# Shaping a minibinder to an NTF2-like domain

The surface we want to cover runs from a group of helices, across several strands rich in aromatic side chains, and out into loops. It belongs to our target, a YchJ-like middle NTF2-like domain-containing protein from Gallaecimonas.

Here is the target: MQPDCLCGSALPYDRCCGPLHQGAEAANAEALMRARYCAHVVNRPQFILDSWHGSSRPSLADIAPFVALPWHDLVILGHQAGPSESFVTFLARYQDGDKLAFHLEKSRFVKEEGRWYFHSGSYPEPERNGPCPCGSGRKYKSCCRP

And here is our starting 68-residue minibinder: RSLRELVRERLREELPWFRDDFRVRIRLAARYSDDPRDNLYQVEVIDPDGEVIAIAAFFPDGELRSVF

Predicted starting complex, target first:
Amino acid sequence: MQPDCLCGSALPYDRCCGPLHQGAEAANAEALMRARYCAHVVNRPQFILDSWHGSSRPSLADIAPFVALPWHDLVILGHQAGPSESFVTFLARYQDGDKLAFHLEKSRFVKEEGRWYFHSGSYPEPERNGPCPCGSGRKYKSCCRP
Amino acid sequence: RSLRELVRERLREELPWFRDDFRVRIRLAARYSDDPRDNLYQVEVIDPDGEVIAIAAFFPDGELRSVF
Repeated sequence: MQPDCLCGSALPYDRCCGPLHQGAEAANAEALMRARYCAHVVNRPQFILDSWHGSSRPSLADIAPFVALPWHDLVILGHQAGPSESFVTFLARYQDGDKLAFHLEKSRFVKEEGRWYFHSGSYPEPERNGPCPCGSGRKYKSCCRP
Repeated sequence: RSLRELVRERLREELPWFRDDFRVRIRLAARYSDDPRDNLYQVEVIDPDGEVIAIAAFFPDGELRSVF
């Protein structure tokens, strides 16, 4: 029995992010975001670079320290899908000593010549007293943002 | 101006919710030359309760970019 993909999709890796890492095209921006996160976790930095829009693509050396972070999990919070532009909002967490550091991002993806690319990210405002973006039903300050 | 001041200025520009009582932790991520102006930094934003709530890369050209 294959373990579930580390992107949190509840699918096995070879039926989720693995095919994308092997060259299959992402069906949509959310699939690409999951594969990009998983590429951090499984140390496939070339996939991260190859799926980055050429206008702002960093070098391998630029991303290596961030790929090396002890990523813990990913939660996809929203997907605003469009035909040539999409936005994926996600929460990613990494181990910071005895606690989790977290990163809330709204990532812009663009489709060019039939392929999705990550373009850029922005930082949505975390509302500590509002519902947790992980979907637990708890307040953000009592769940993922203590 | 110090590295910390430059980073905080960019955070104010990029994170509209950023506040002066947030701490910023800056760690060397990569050295590209003997000139520290060529360094890449990991930047973490820490809220008043002590929790990291954002991470970004601070590039030699002074831009903050996603690490994803």

Every complex we discuss is a computer model, and every binding outcome a prediction drawn from it. Each design makes one substitution in the best binder so far, which we call the parent.

## 1. I53Q

We begin in the binder's third strand, where I53Q gives a large predicted loss. The isoleucine rests against target R145, whereas with glutamine the binder cannot be placed reliably. Perhaps that contact needs a nonpolar side chain.

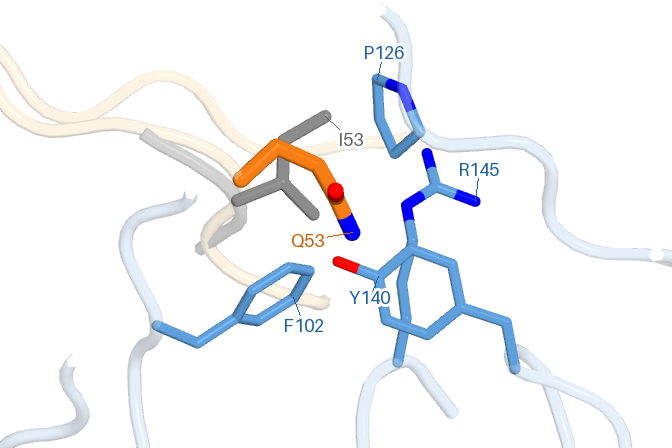
I53Q laid onto the parent's pose, with the old side chain gray, the new one orange, and target residues including F102 and R145 blue. The close-ups each come from a single predicted structure, whose polar contacts are dashed; the discussion ignores those that don't recur across predictions.

## 2. E51T

E51T, in a binder loop, is computed to be favorable. Glutamate only grazes the target, while threonine hydrogen-bonds to target K99 and packs against F102. These closer contacts seem to outweigh lost salt bridges to target R128 and R145. We carry T51 forward.

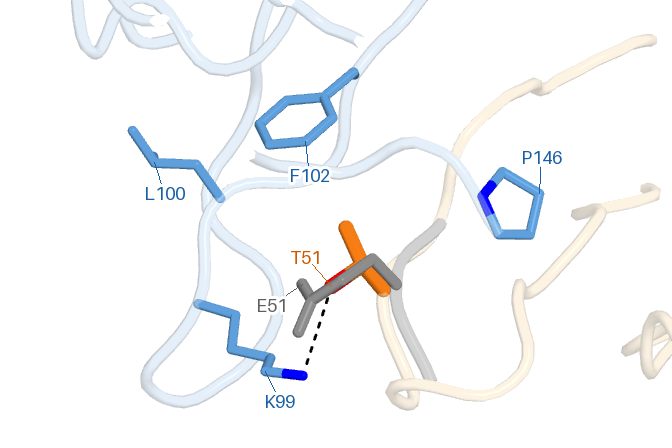
E51T beside target K99, L100 and F102.

## 3. Y32M

The loop substitution Y32M is expected to hurt badly. Tyrosine hydrogen-bonds to target D62 and to the backbone of A61 and D62. Methionine preserves the packing on A61 but has no hydroxyl, which suggests that the polar contacts matter.

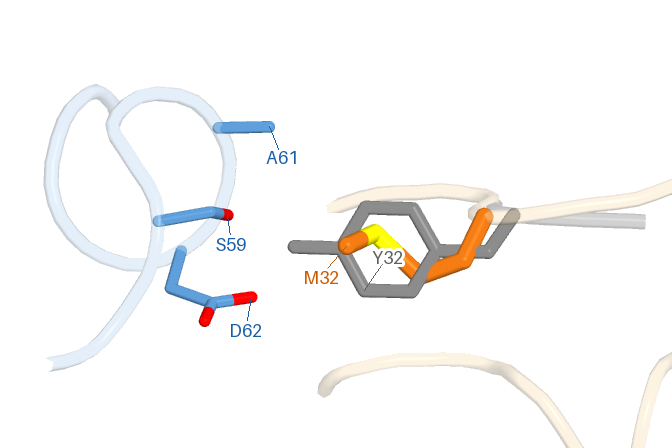
Y32M with target S59, A61 and D62.

## 4. A57Y

Back in the third strand, A57Y is computed to be strongly unfavorable. Alanine sits against target F66, and the tyrosine variant finds no convincing binding position. There is probably too little room for a ring.

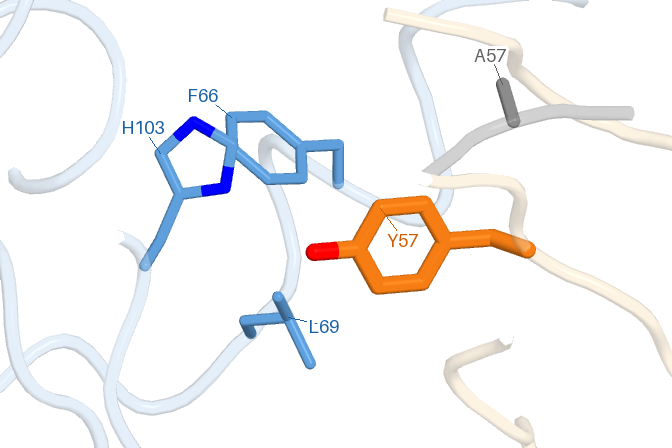
A57Y near target F66, L69 and H103.

## 5. V52L

V52L brings a large predicted loss. This loop valine touches target A101 and makes a backbone hydrogen bond with F102. Leucine still touches A101, but that bond disappears, as do neighboring bonds to target K99. A longer side chain may displace the loop.

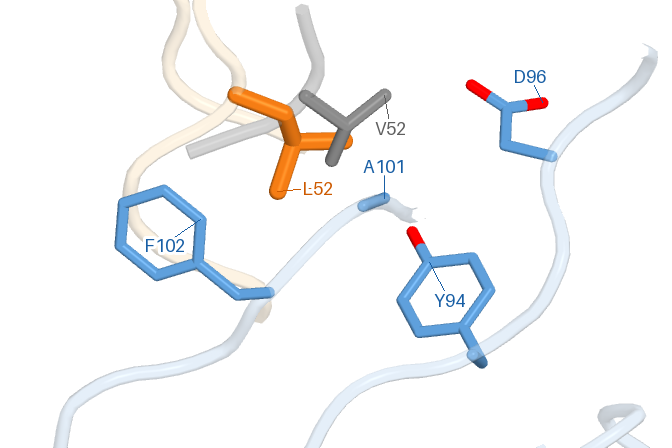
V52L beside target A101 and F102.

## 6. V52Y

At the same position, V52Y is expected to hurt greatly. Tyrosine adds packing and a hydrogen bond with target D96, yet the bonds to target F102 and K99 vanish again. New contacts apparently cannot repay a disturbed backbone pairing.

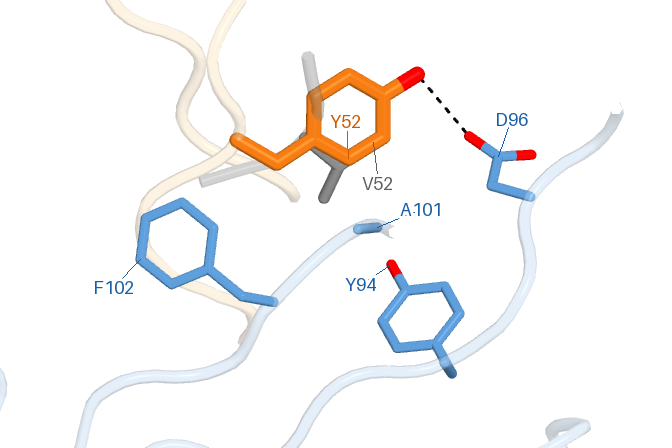
V52Y among target D96, A101 and F102.

## 7. Q42L

In the second strand, Q42L is computed to be highly unfavorable. Both side chains lie against target F66, and elsewhere binder V67 loses its backbone hydrogen bond to target H40. These contacts don't readily explain so large an effect.

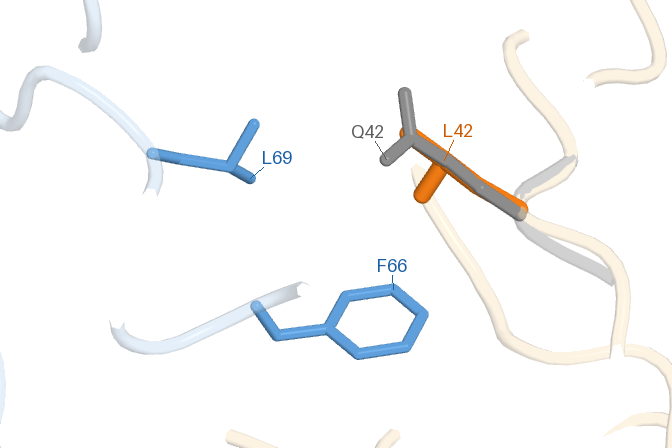
Q42L with target F66 and L69.

## 8. A29Q

A29Q, in the first strand, is a predicted loss. Alanine fits against target P65 and F66, but glutamine keeps only P65. A small nonpolar group seems the better match for this helix face.

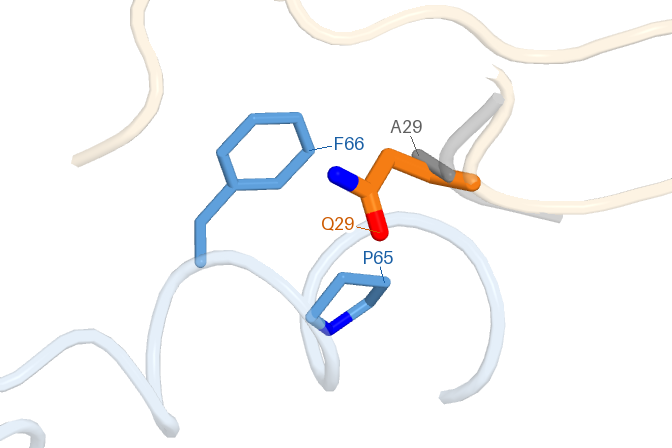
A29Q next to target P65 and F66.

## 9. F68H

At the binder's C-terminus, F68H is expected to hurt severely. Phenylalanine occupies a largely hydrophobic target pocket that includes M33, Y37, W71 and F90. Histidine yields no dependable complex, plausibly because its smaller, polar ring suits that pocket poorly.

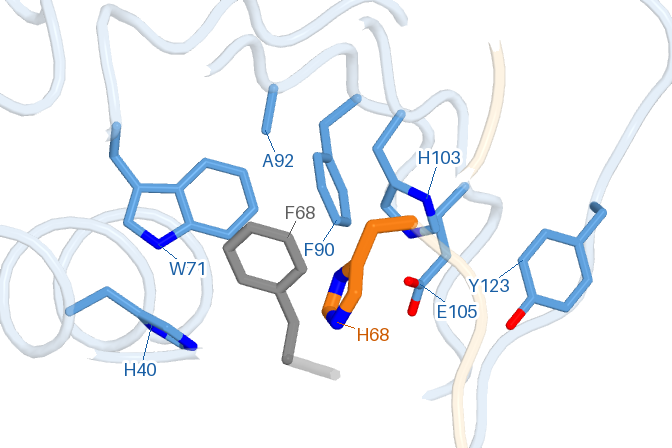
F68H laid onto the parent's pose, near target H40, W71 and F90.

## 10. S66Y

For S66Y, in the same terminal loop, the predicted loss is large. Serine hydrogen-bonds to target E105 and touches F118. With tyrosine, the binder's placement becomes uncertain, so we can only infer that the ring crowds the site.

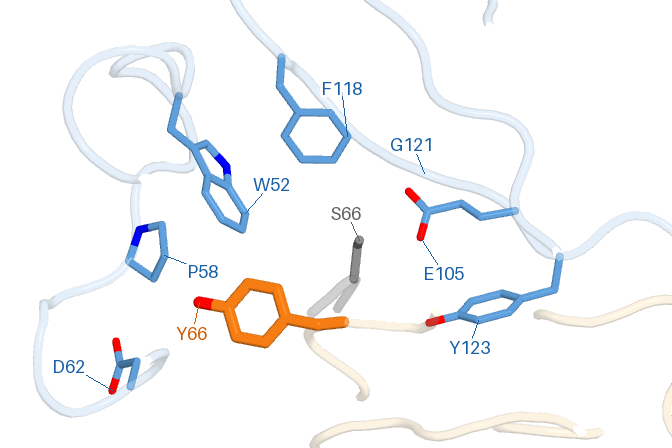
S66Y laid onto the parent's pose, near target E105, F118 and Y123.

## 11. L40V

L40V, in the second strand, delivers a predicted gain. Leucine presses on target D62, which valine hardly reaches. Nearby contacts rearrange: binder A30 meets target A61, binder F59 meets target P58, and binder Y32 trades some contacts for a hydrogen bond to target S59. The shorter side chain may let its neighbors settle. V40 joins T51 in the parent.

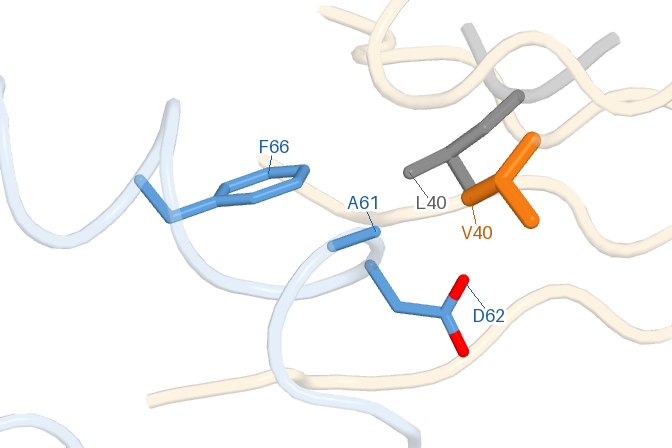
L40V with target A61, D62 and F66.

## 12. F68M

F68M is computed to be very unfavorable. Methionine touches the same pocket residues as phenylalanine, but the binder's third strand loses backbone hydrogen bonds to target F102 and H103. Together with the histidine result, this suggests that the pocket prefers a rigid, nonpolar ring.

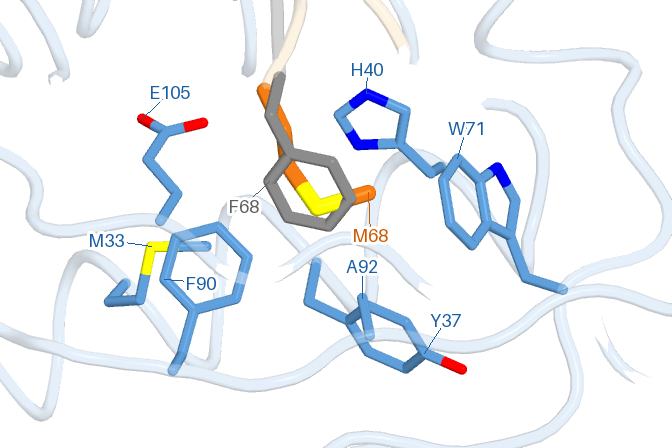
F68M among target M33, Y37, W71 and F90.

## 13. E44W

With E44W in the second strand, we see a large predicted loss. Tryptophan reaches target L69 but gives up glutamate's hydrogen bond to Y94, and binder R25 loses its salt bridge to target D96. Added packing seems a poor exchange for these polar links.

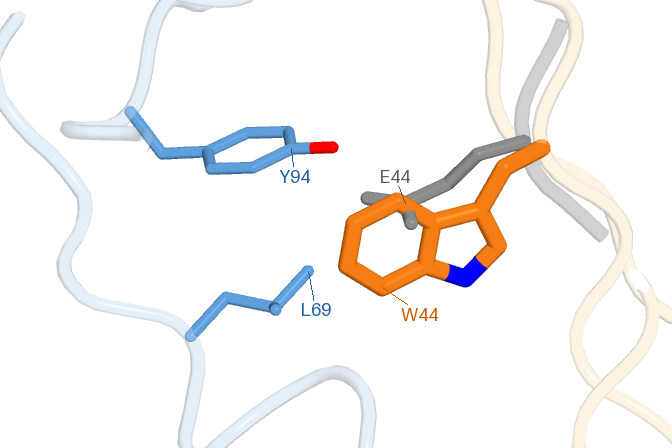
E44W beside target L69 and Y94.

## 14. S66V

S66V is computed to be roughly neutral, so the parent keeps serine. Hydrogen bonds to target E105 and Y123 give way to packing on those residues and G121. Given the tyrosine result, small size may matter more here than hydrogen bonding.

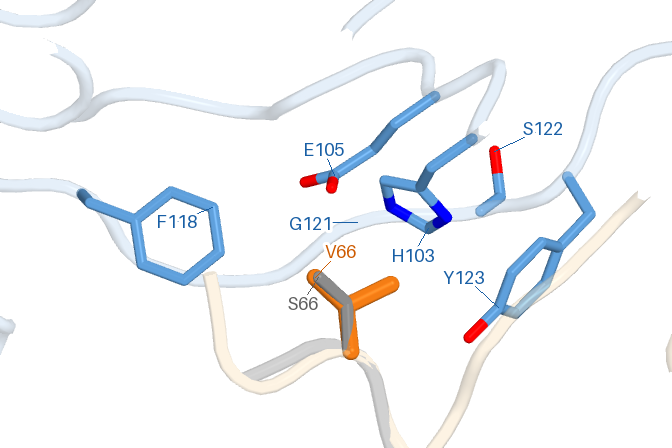
S66V near target E105, G121 and Y123.

## 15. F59N

F59N, in the third strand, is expected to hurt considerably. The ring lies against target P58 and D62, whereas asparagine holds no lasting contact with the target. Binder Y32 gains contacts nearby, but apparently these cannot replace the ring's packing.

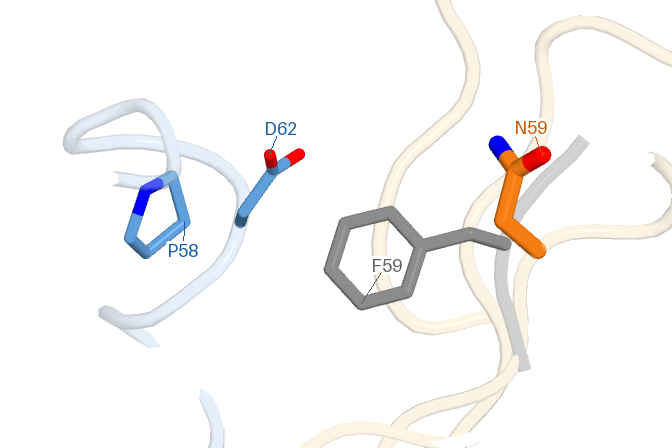
F59N with target P58 and D62.

## 16. F22Y

The loop substitution F22Y leaves predicted binding about the same, and F22 stays. Tyrosine drops the contact with target P146, and binder W17 stops packing against target Y123. Position 22 is probably peripheral.

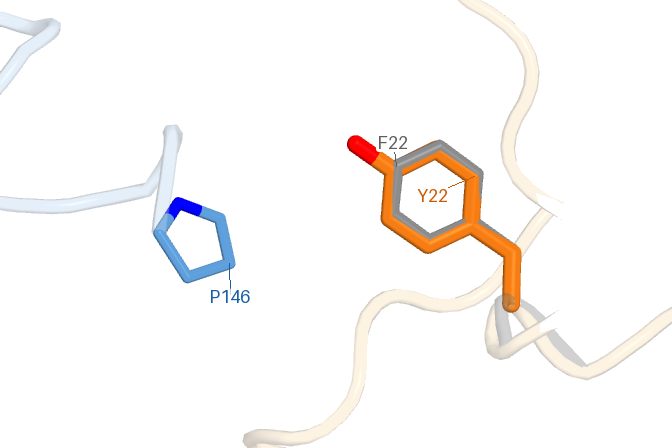
F22Y near target P146.

## 17. Q42M

Q42M is expected to help. Where glutamine packs only against target F66, methionine spans P65, F66 and L69, and binder F68 also gains contact with target H103. Since leucine fared poorly here, a long, flexible chain is a likelier explanation than hydrophobicity alone. The parent now carries M42.

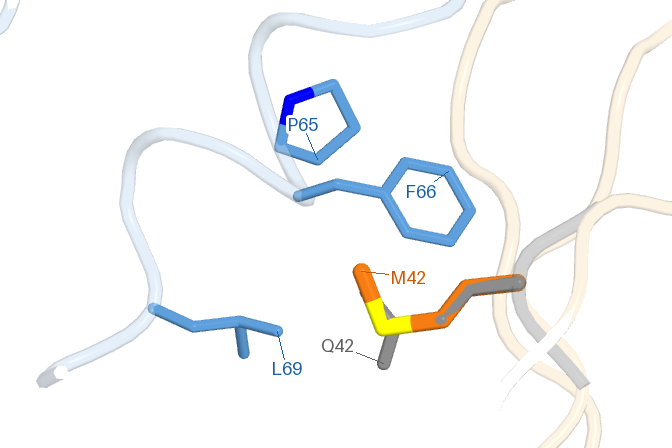
Q42M beside target P65, F66 and L69.

## 18. R65W

In the fourth strand, R65W is computed to be unfavorable. Arginine's hydrogen bond to the backbone of target S56 becomes simple packing, and binder S66 loses its backbone bond to target Y123. Contacts gained elsewhere seem not to compensate.

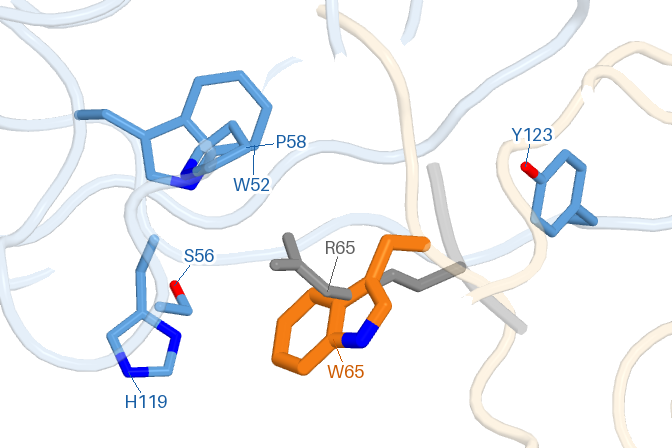
R65W among target W52, S56 and Y123.

## 19. M42L

M42L produces a predicted loss. Leucine retains target F66 but lets go of P65 and L69, consistent with a branched side chain lacking methionine's reach. We keep M42.

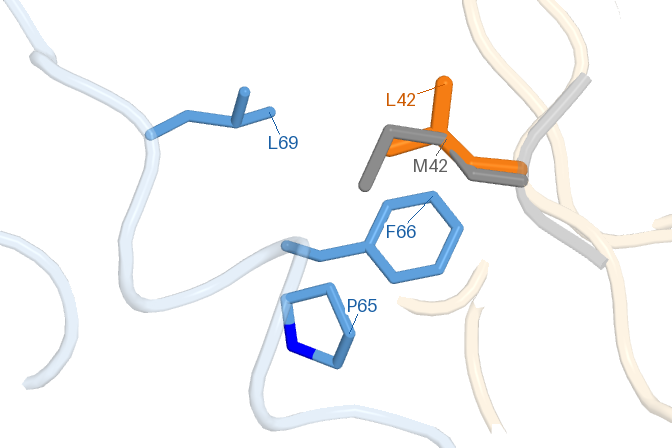
M42L with target P65, F66 and L69.

## What this target wants from a binder

The best design carries L40V/Q42M/E51T, a large predicted gain over the start, and its interface is modeled with confidence.

Here is its sequence: RSLRELVRERLREELPWFRDDFRVRIRLAARYSDDPRDNVYMVEVIDPDGTVIAIAAFFPDGELRSVF

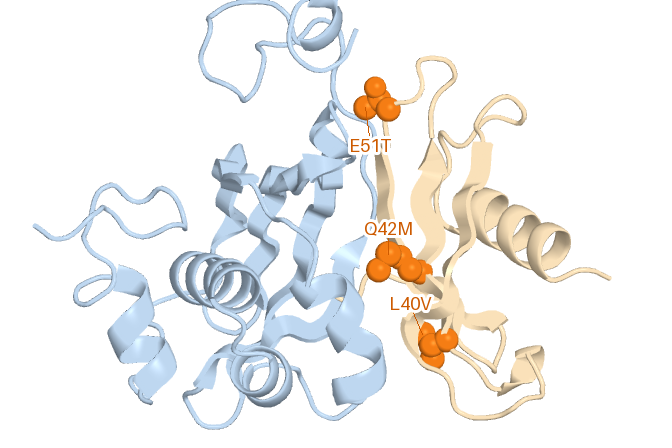
The final complex, with the target pale blue, the binder pale orange and the L40V/Q42M/E51T side chains as orange spheres.

The predictions favor a closely fitted nonpolar center. On the binder, that means phenylalanine at 68 for the hydrophobic pocket, methionine at 42 and alanine at 57 against target F66, and phenylalanine at 59 against target D62. Nearby, the binder does better with compact A29 and V40.

Along the target's strand around F102, they favor binder T51 for its hydrogen bond and packing, V52 for backbone pairing, and isoleucine over glutamine at 53. They also favor keeping the polar links from binder Y32 to target S59 and D62, binder E44 to target Y94, and binder R65 to target S56. Binder position 66 accepts serine or valine.

The changes to avoid, by these predictions, are more bulk at binder positions 52 and 57, a large ring at 66, leucine at 42, polar replacements for nonpolar contacts, and trading the hydrogen bonds at 32, 44 or 65 for packing.